Designing a minibinder against a bacterial ferredoxin family protein

The target is a bacterial ferredoxin family protein, or possibly one domain of it: MRPSSIPREKIPWYPTIDPDACIGDQVCLDFCKNGVFEWDEEGNHPVAEHPYNCVVGCSACMELCPVQAITFPTRETLRQTMRTLRAEAASAGSGPPQQSLLPGS

The starting design is an 81-residue minibinder: QPSPSMRAAAAGAIARHWAFIDKISEKHFKLMKENGLNEDDVTAADNPEVMESIRAEFMDEYKAFIARELRRNPNFLSLLQ

This is the structural model for those sequences.
């Protein structure tokens, strides 16, 4: 069993879009081949509808946004989050000794 | 009142931009796949130096591209809207 086997859904790493800053150029939608984004036709901006398709630690779409409408957590926040999640996984994988409810069991 | 030659220059700039985005997207995701960085593995979070190296390569290239287009046309970004 790998000690770093953390469900992707527990890791809050994905883009956040500021729809007021977005110019609707669709660069992020075209760039991301993992399909994180869908297009909101009513709001004329992308939505991270599939946030867990985002590779943890990838922020290329943020860097390529010409108006800086996309943000991610900091690398330090990610490191702290991963440290916490790994500590929780290690506790669950080790398991505490089984408690006996009966004397001398 | 843009002239026909001004419209052709704008269309050329837009076409260069999309061709550039397609190129760096293909290269970026190829490098991620070659380094085993996929959505179901926390390996990317454990290898921040690999992610930084991939990002740095494309950041310098993209910034240089945008700077060149802005020197040609200071209104380049409004063409992308």

All structures and binding outcomes here are computed predictions, not measurements.

Is predicted binding impaired by S25D, E39F and Y62I? Yes, severely, so the starting design remains the template, the best design so far on which each mutant is built. In it, the binder's S25 and Y62 lie against the target's F31 and L64 respectively and hydrogen bond to their backbones, while E39 has no steady partner. The mutant cannot be placed reliably on the target, so harm from a new charge beside F31 is only a guess.

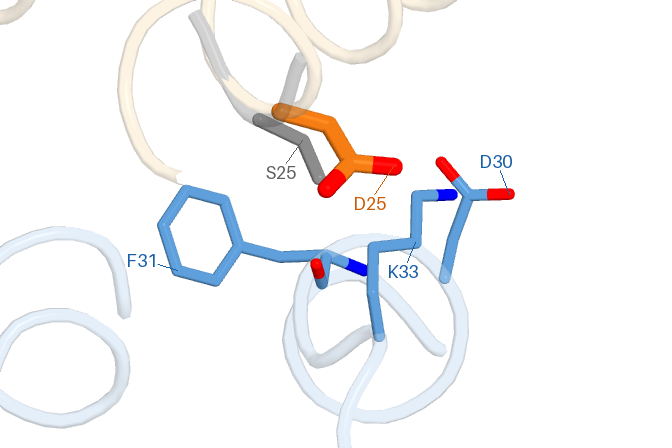
S25D is laid onto the template's pose near target D30, F31 and K33, with the old side chain gray, the new one orange and target residues blue. In every panel, a dashed line is a polar contact in that particular model; a bond that most other predictions lack is treated as absent in the text.

Is the V42E mutant predicted to bind the target more tightly than the template? Yes, much more tightly. In the binder's second helix, V42 rests on the target's M82, whereas glutamate forms a salt bridge with the target's R86. Pairing with that arginine probably explains the gain. V42E joins the template.

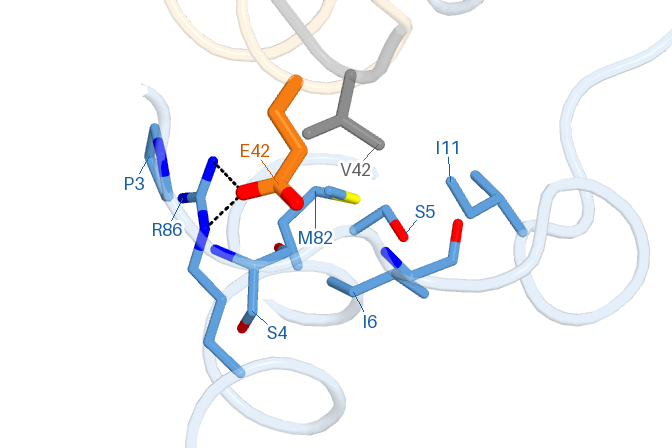
V42E is shown with target residues including I6, M82 and R86.

If we introduce S25R, D40Q and Y62I, should we expect the binder to improve? No, expect a decline. R25 gains a salt bridge to the target's D30 but gives up serine's hydrogen bond to the F31 backbone. Q40 loses a faint contact with target R2, and I62 still meets target L64, along with E63. The new salt bridge apparently cannot offset the other changes.

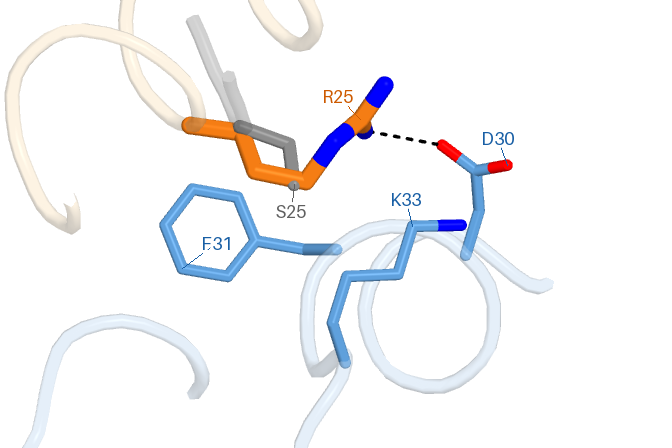
S25R is shown with target D30, F31 and K33.

In your view, do D41Y, T43D and Y62I make the binder stick better? No, predicted binding is worse. Y41 keeps aspartate's contact with target V56, reaches I11 and hydrogen bonds to the backbones of I6 and R8. Binder position 43 stays unengaged, and I62 remains on target L64. These contacts do not explain the decline, though Y62I recurs in weaker mutants.

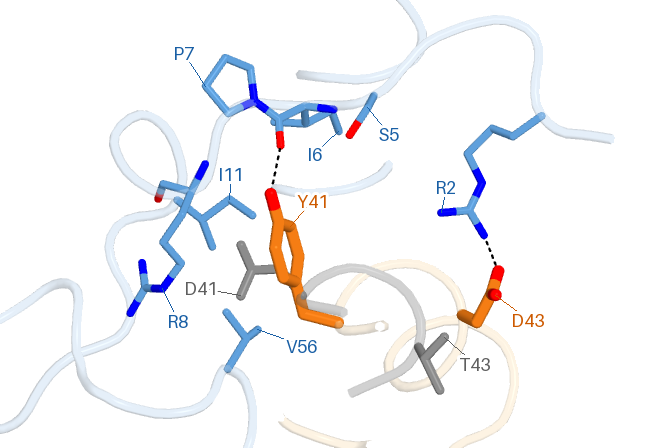
D41Y and T43D are shown with target I6, R8, I11 and V56.

Is predicted binding impaired by W18R, M51V and E52K? Yes, it is impaired. The binder's W18 covers target Q26, V27 and D30, but R18 here only brushes D30. The short V51 largely loses methionine's hold on target G57 and C58, and K52 puts a positive charge near target R75, which E52 only grazes. Lost packing and repulsion may both contribute.

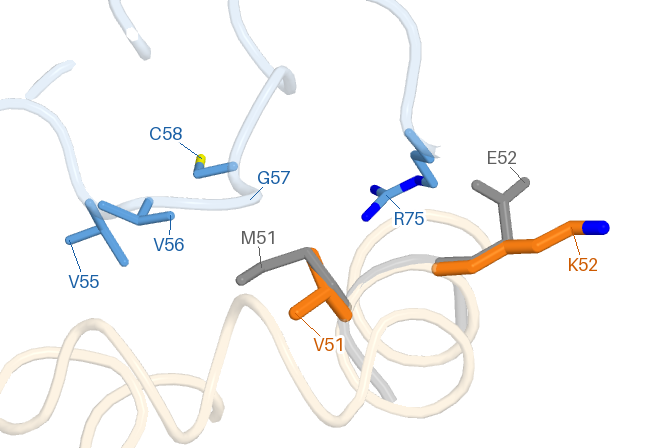
M51V and E52K are shown with target G57, C58 and R75.

Does the mutant with I21M, F29L and L80V bind more tightly than the template? No, predicted binding is far weaker. M21 keeps target F31 but trades V27 for L64. L29 retains only K33 of the target's F31, C32 and K33 stretch, and binder position 80 stays marginal. The binder's S25 also loses its hydrogen bond, suggesting that the first helix sits less well.

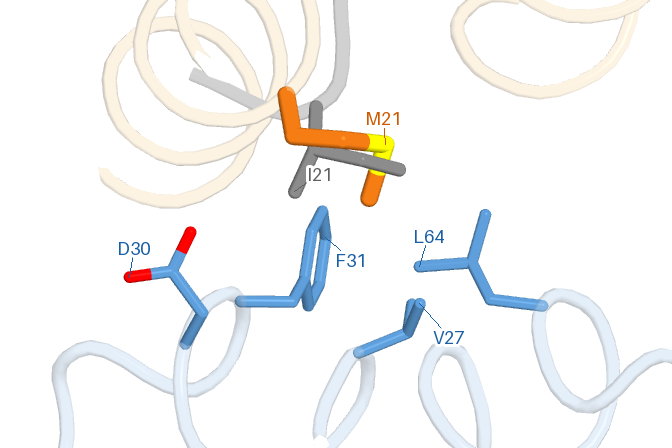
I21M is shown with target V27, D30, F31 and L64.

Should we expect an improvement from F29Y, D41G and R55P? No, expect no meaningful change, and the template stays. The ring at binder position 29 keeps target K33 while shifting from F31 and C32 to N34. G41 loosens the contact with target V56. P55 gives up target E63 but also removes a positive charge near target R75, so gains and losses may cancel.

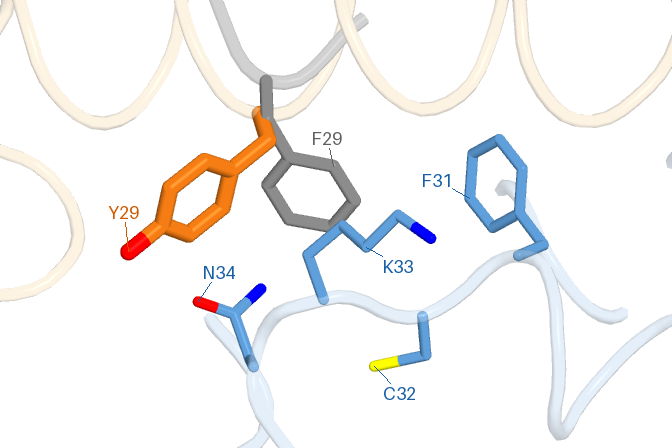
F29Y is shown with target F31, C32, K33 and N34.

Would you say H28V makes the binder stick better? No, it makes predicted binding far worse. H28, in the first helix, sits against the target's F31 and A60, and with valine there is no dependable bound arrangement. This lone replacement shows that the position matters, probably because a short, branched side chain cannot fill the space of the flat ring.

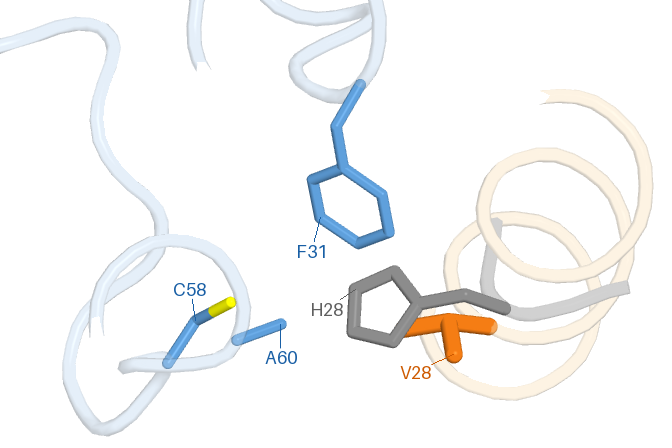
H28V is shown with target F31, C58 and A60.

Is predicted binding impaired by F58A? No, it is preserved, though the template keeps F58. This third-helix phenylalanine touches the target's F31, whereas alanine merely grazes L64. The binder's R55 gains a contact with target A60, which may compensate. Not every ring near F31 seems equally important.

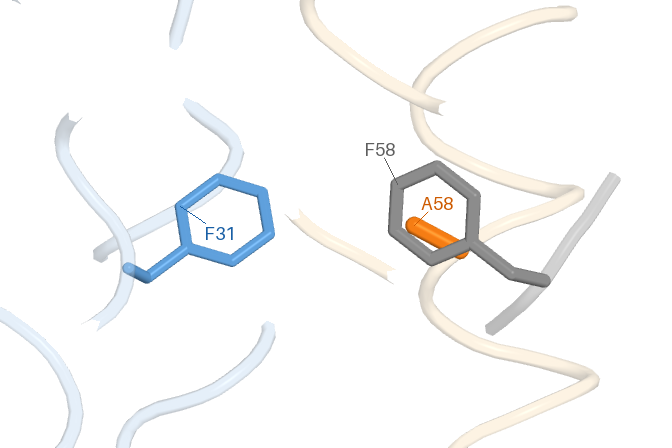
F58A is shown with target F31.

Does the mutant with R55K, M59D and L77D hold the target more tightly than the template does? No, predicted binding is much weaker. K55 stays on target E63 and adds a salt bridge, and binder position 77 has no steady contact either way. M59, however, lies across target E63 and L64, and aspartate exchanges that packing for a negative charge beside E63. This is the likeliest cause, although it is not tested alone.

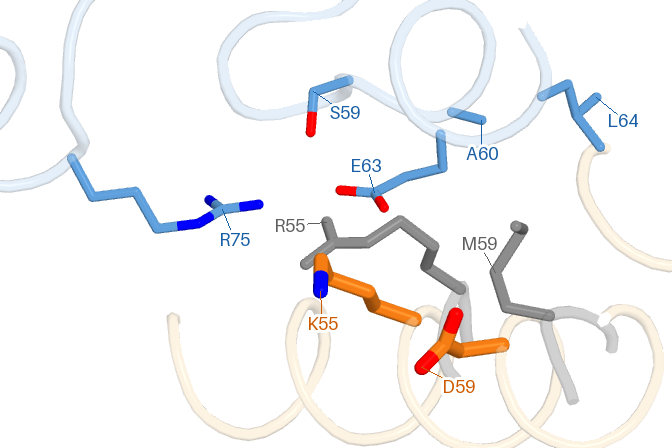
R55K and M59D are shown with target A60, E63, L64 and R75.

If we introduce D40M, E42T and P48Q, should the binder improve? No, expect a decline. M40 and Q48 turn marginal positions into contacts with target N53 and L78, but the binder shifts. T42 lacks glutamate's salt bridge to target R86, and the binder's D46 loses its bridge to the same arginine. The new packing seems a poor exchange for those charge pairs.

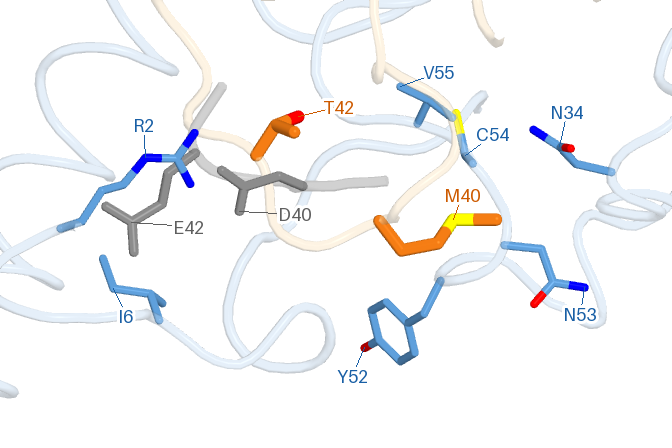
E42T and D40M are shown with target R2, N53 and V55.

Do you think L37V, E42N and A44I help the binder stick? No, they worsen predicted binding. V37 settles onto target V55, and I44 onto V55 and V56, where the old side chains hardly reach. N42, however, has no steady partner. Removing the bridge from binder E42 to target R86 again accompanies a decline, which supports the value of an acid here.

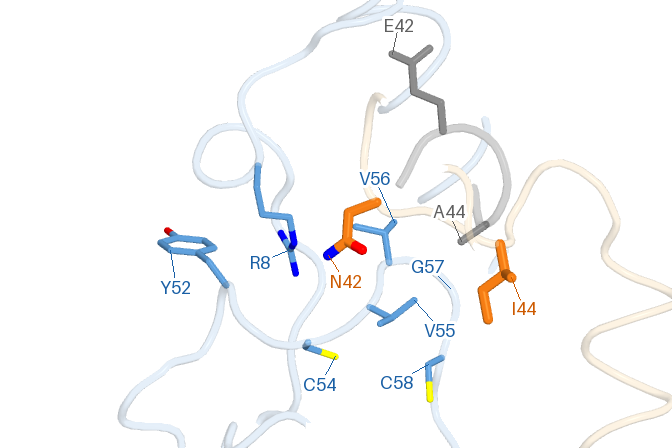
E42N and A44I are shown near target V55 and V56, with the old binder laid onto the new pose.

Is predicted binding impaired by W18R, T43I and M51V? No, it is about the same, and the template stays. R18 exchanges tryptophan's packing for a salt bridge with target D30, I43 remains unengaged, and V51 again draws back from target G57 and C58. The weaker mutant sharing W18R and M51V lacks this bridge and carries E52K instead of T43I, and either difference could matter.

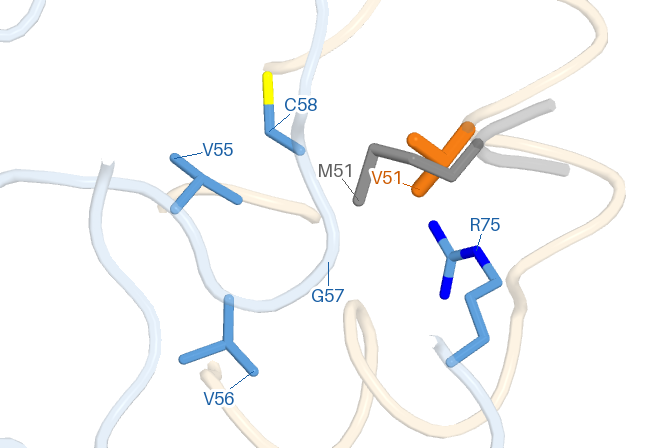
M51V is shown with target G57, C58 and R75.

Does the mutant with W18Y, I24D and R55N bind more tightly than the template? No, predicted binding is far weaker. In the template, W18 covers target Q26, V27 and D30, I24 meets target F31, and R55 meets target E63. The mutant's placement is too uncertain to read contacts from, but an aspartate facing the hydrophobic F31 is a plausible liability.

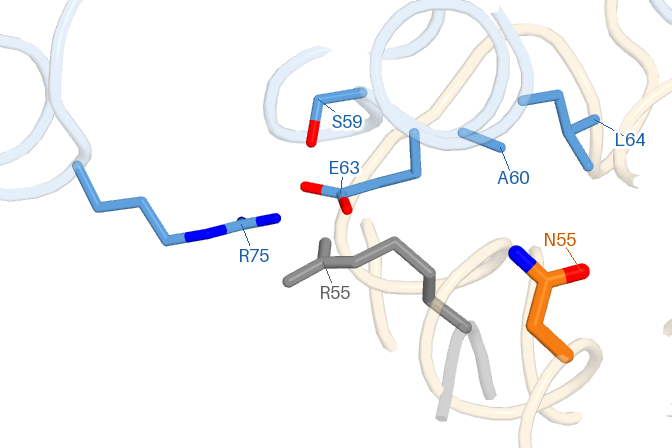
R55N is laid onto the template's pose near target A60, E63 and R75.

Should we expect I21K, E52D and Y62M to improve the binder? No, expect a steep decline. The template's I21 nestles against target V27 and F31, its Y62 rests on target L64, and its E52 is peripheral. No trustworthy complex emerges for the mutant. Lysine may be badly suited to that nonpolar patch, though losing the tyrosine could also count.

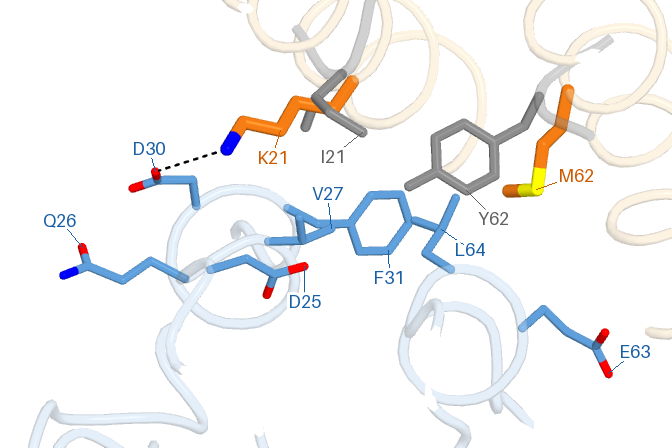
I21K and Y62M are shown with target V27, F31 and L64.

What is your view of W18R, S25G and F58V: do they make the binder stick better? Yes, they improve predicted binding. In place of tryptophan's broad packing, R18 hydrogen bonds to target Q26 and forms a salt bridge with D30. G25 loses serine's hydrogen bond and only skims target F31 and K33, while V58 keeps the contact with F31. Smaller side chains may let the helices settle so that arginine pairs well, since W18R brings no net gain in its earlier combinations. All three replacements enter the template.

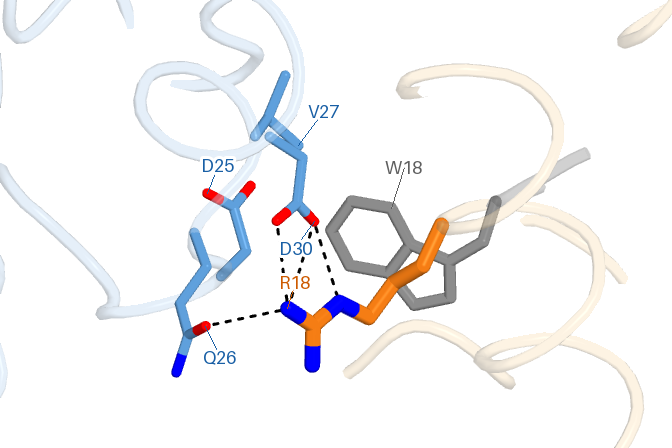
W18R is shown with target D25, Q26, V27 and D30.

Is predicted binding impaired by D22S, E26D and A45L? Not at all; it is enhanced. The salt bridge to target K33 passes from binder position 22 to D26, where glutamate only leans on that lysine, and S22 now hydrogen bonds to it. In the second helix, A45 touches only target M82, whereas leucine also reaches V56 and L78. Better polar pairing and fuller hydrophobic packing may both help, and all three are carried forward.

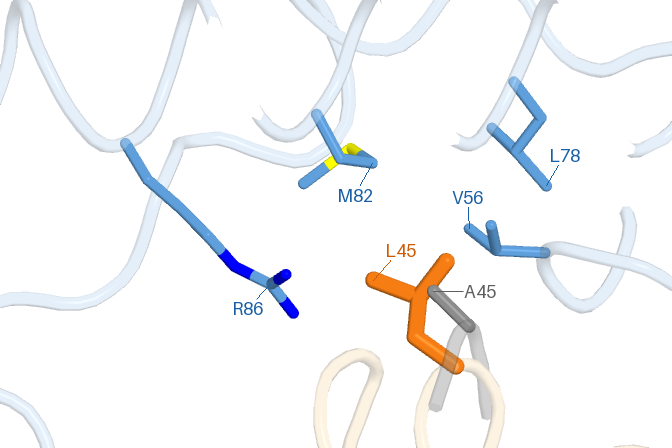
A45L is shown with target V56, L78, M82 and R86.

Does the mutant with H17Y, S22E and F29D bind more tightly than this template? No, predicted binding is much weaker. Y17 firms up a faint contact with target V27, but E22 loses serine's hydrogen bond to target K33 and brings a like charge close to D30. D29 keeps target K33 while losing N34. Repulsion and the missing aromatic ring are both reasonable suspects.

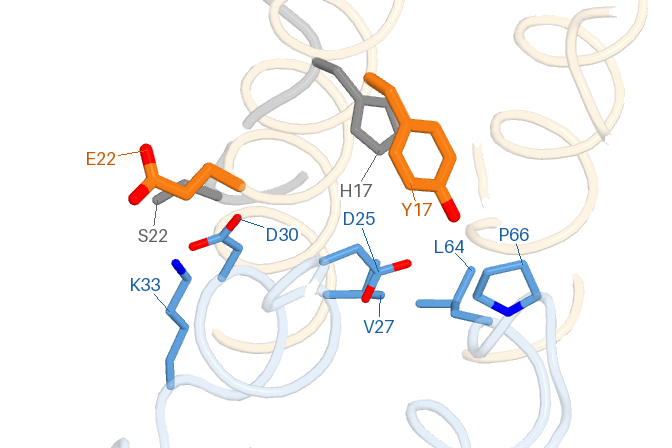
S22E and H17Y are shown with target V27, D30 and K33.

If we introduce F29I, P48D and Y62M, should we expect an improvement? No, expect a large decline. D48 forms salt bridges with target R75 and R79, where proline scarcely makes contact. Yet I29 keeps only target K33, and the binder's N38 loses target N34 and V55. M62 still meets target L64, but without a ring. Losing the aromatic side chains may outweigh the new charge pairs.

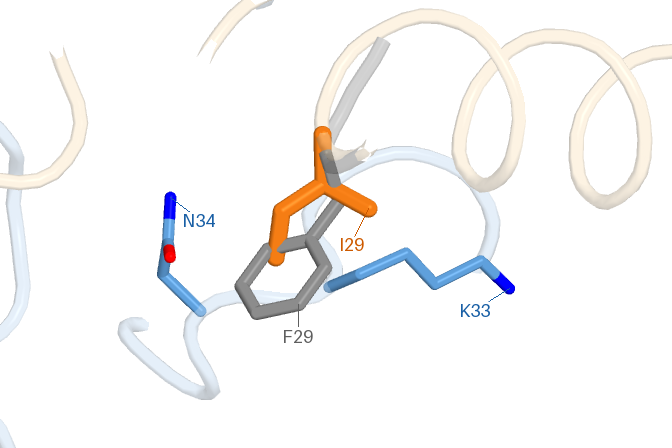
F29I is shown with target K33 and N34.

The best design overall carries W18R, D22S, S25G, E26D, V42E, A45L and F58V. Its interface is confidently modelled, and it is predicted to bind far better than the starting design: QPSPSMRAAAAGAIARHRAFISKIGDKHFKLMKENGLNEDDETALDNPEVMESIRAEVMDEYKAFIARELRRNPNFLSLLQ

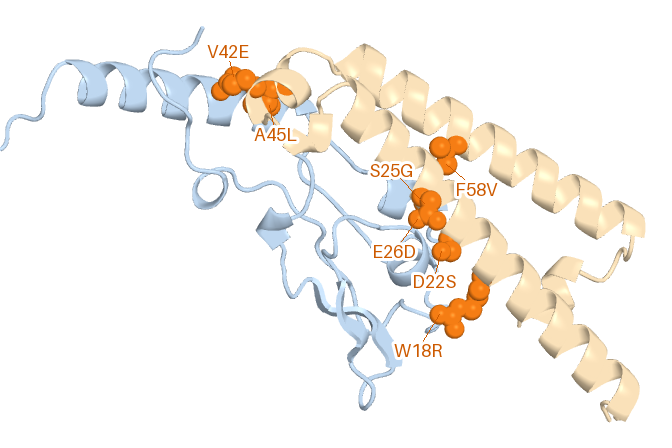
The whole final complex is shown with the target pale blue, the binder pale orange and the side chains that differ from the start as orange spheres.

The predictions favor a binder that covers the target's V27, F31, A60 and L64 with nonpolar side chains and rings: I21, I24 and H28 from the first helix, and M59 and Y62 from the third. Of these, only H28 is tested alone, although every mutant that replaces Y62 fares worse. An aromatic residue seems preferred at binder position 29, beside target K33 and N34, while position 58 tolerates a small side chain.

Around this core, the predictions favor matched charges, most clearly glutamate at binder position 42 facing target R86. With credit shared among replacements made together, they also favor arginine at 18 for target Q26 and D30, a small residue at 25, serine at 22 and aspartate at 26 for target K33, and leucine at 45 for target V56, L78 and M82. They argue against charges at binder positions 21 and 24, acids crowding target D30 or E63, and giving up core packing for extra contacts at the edge.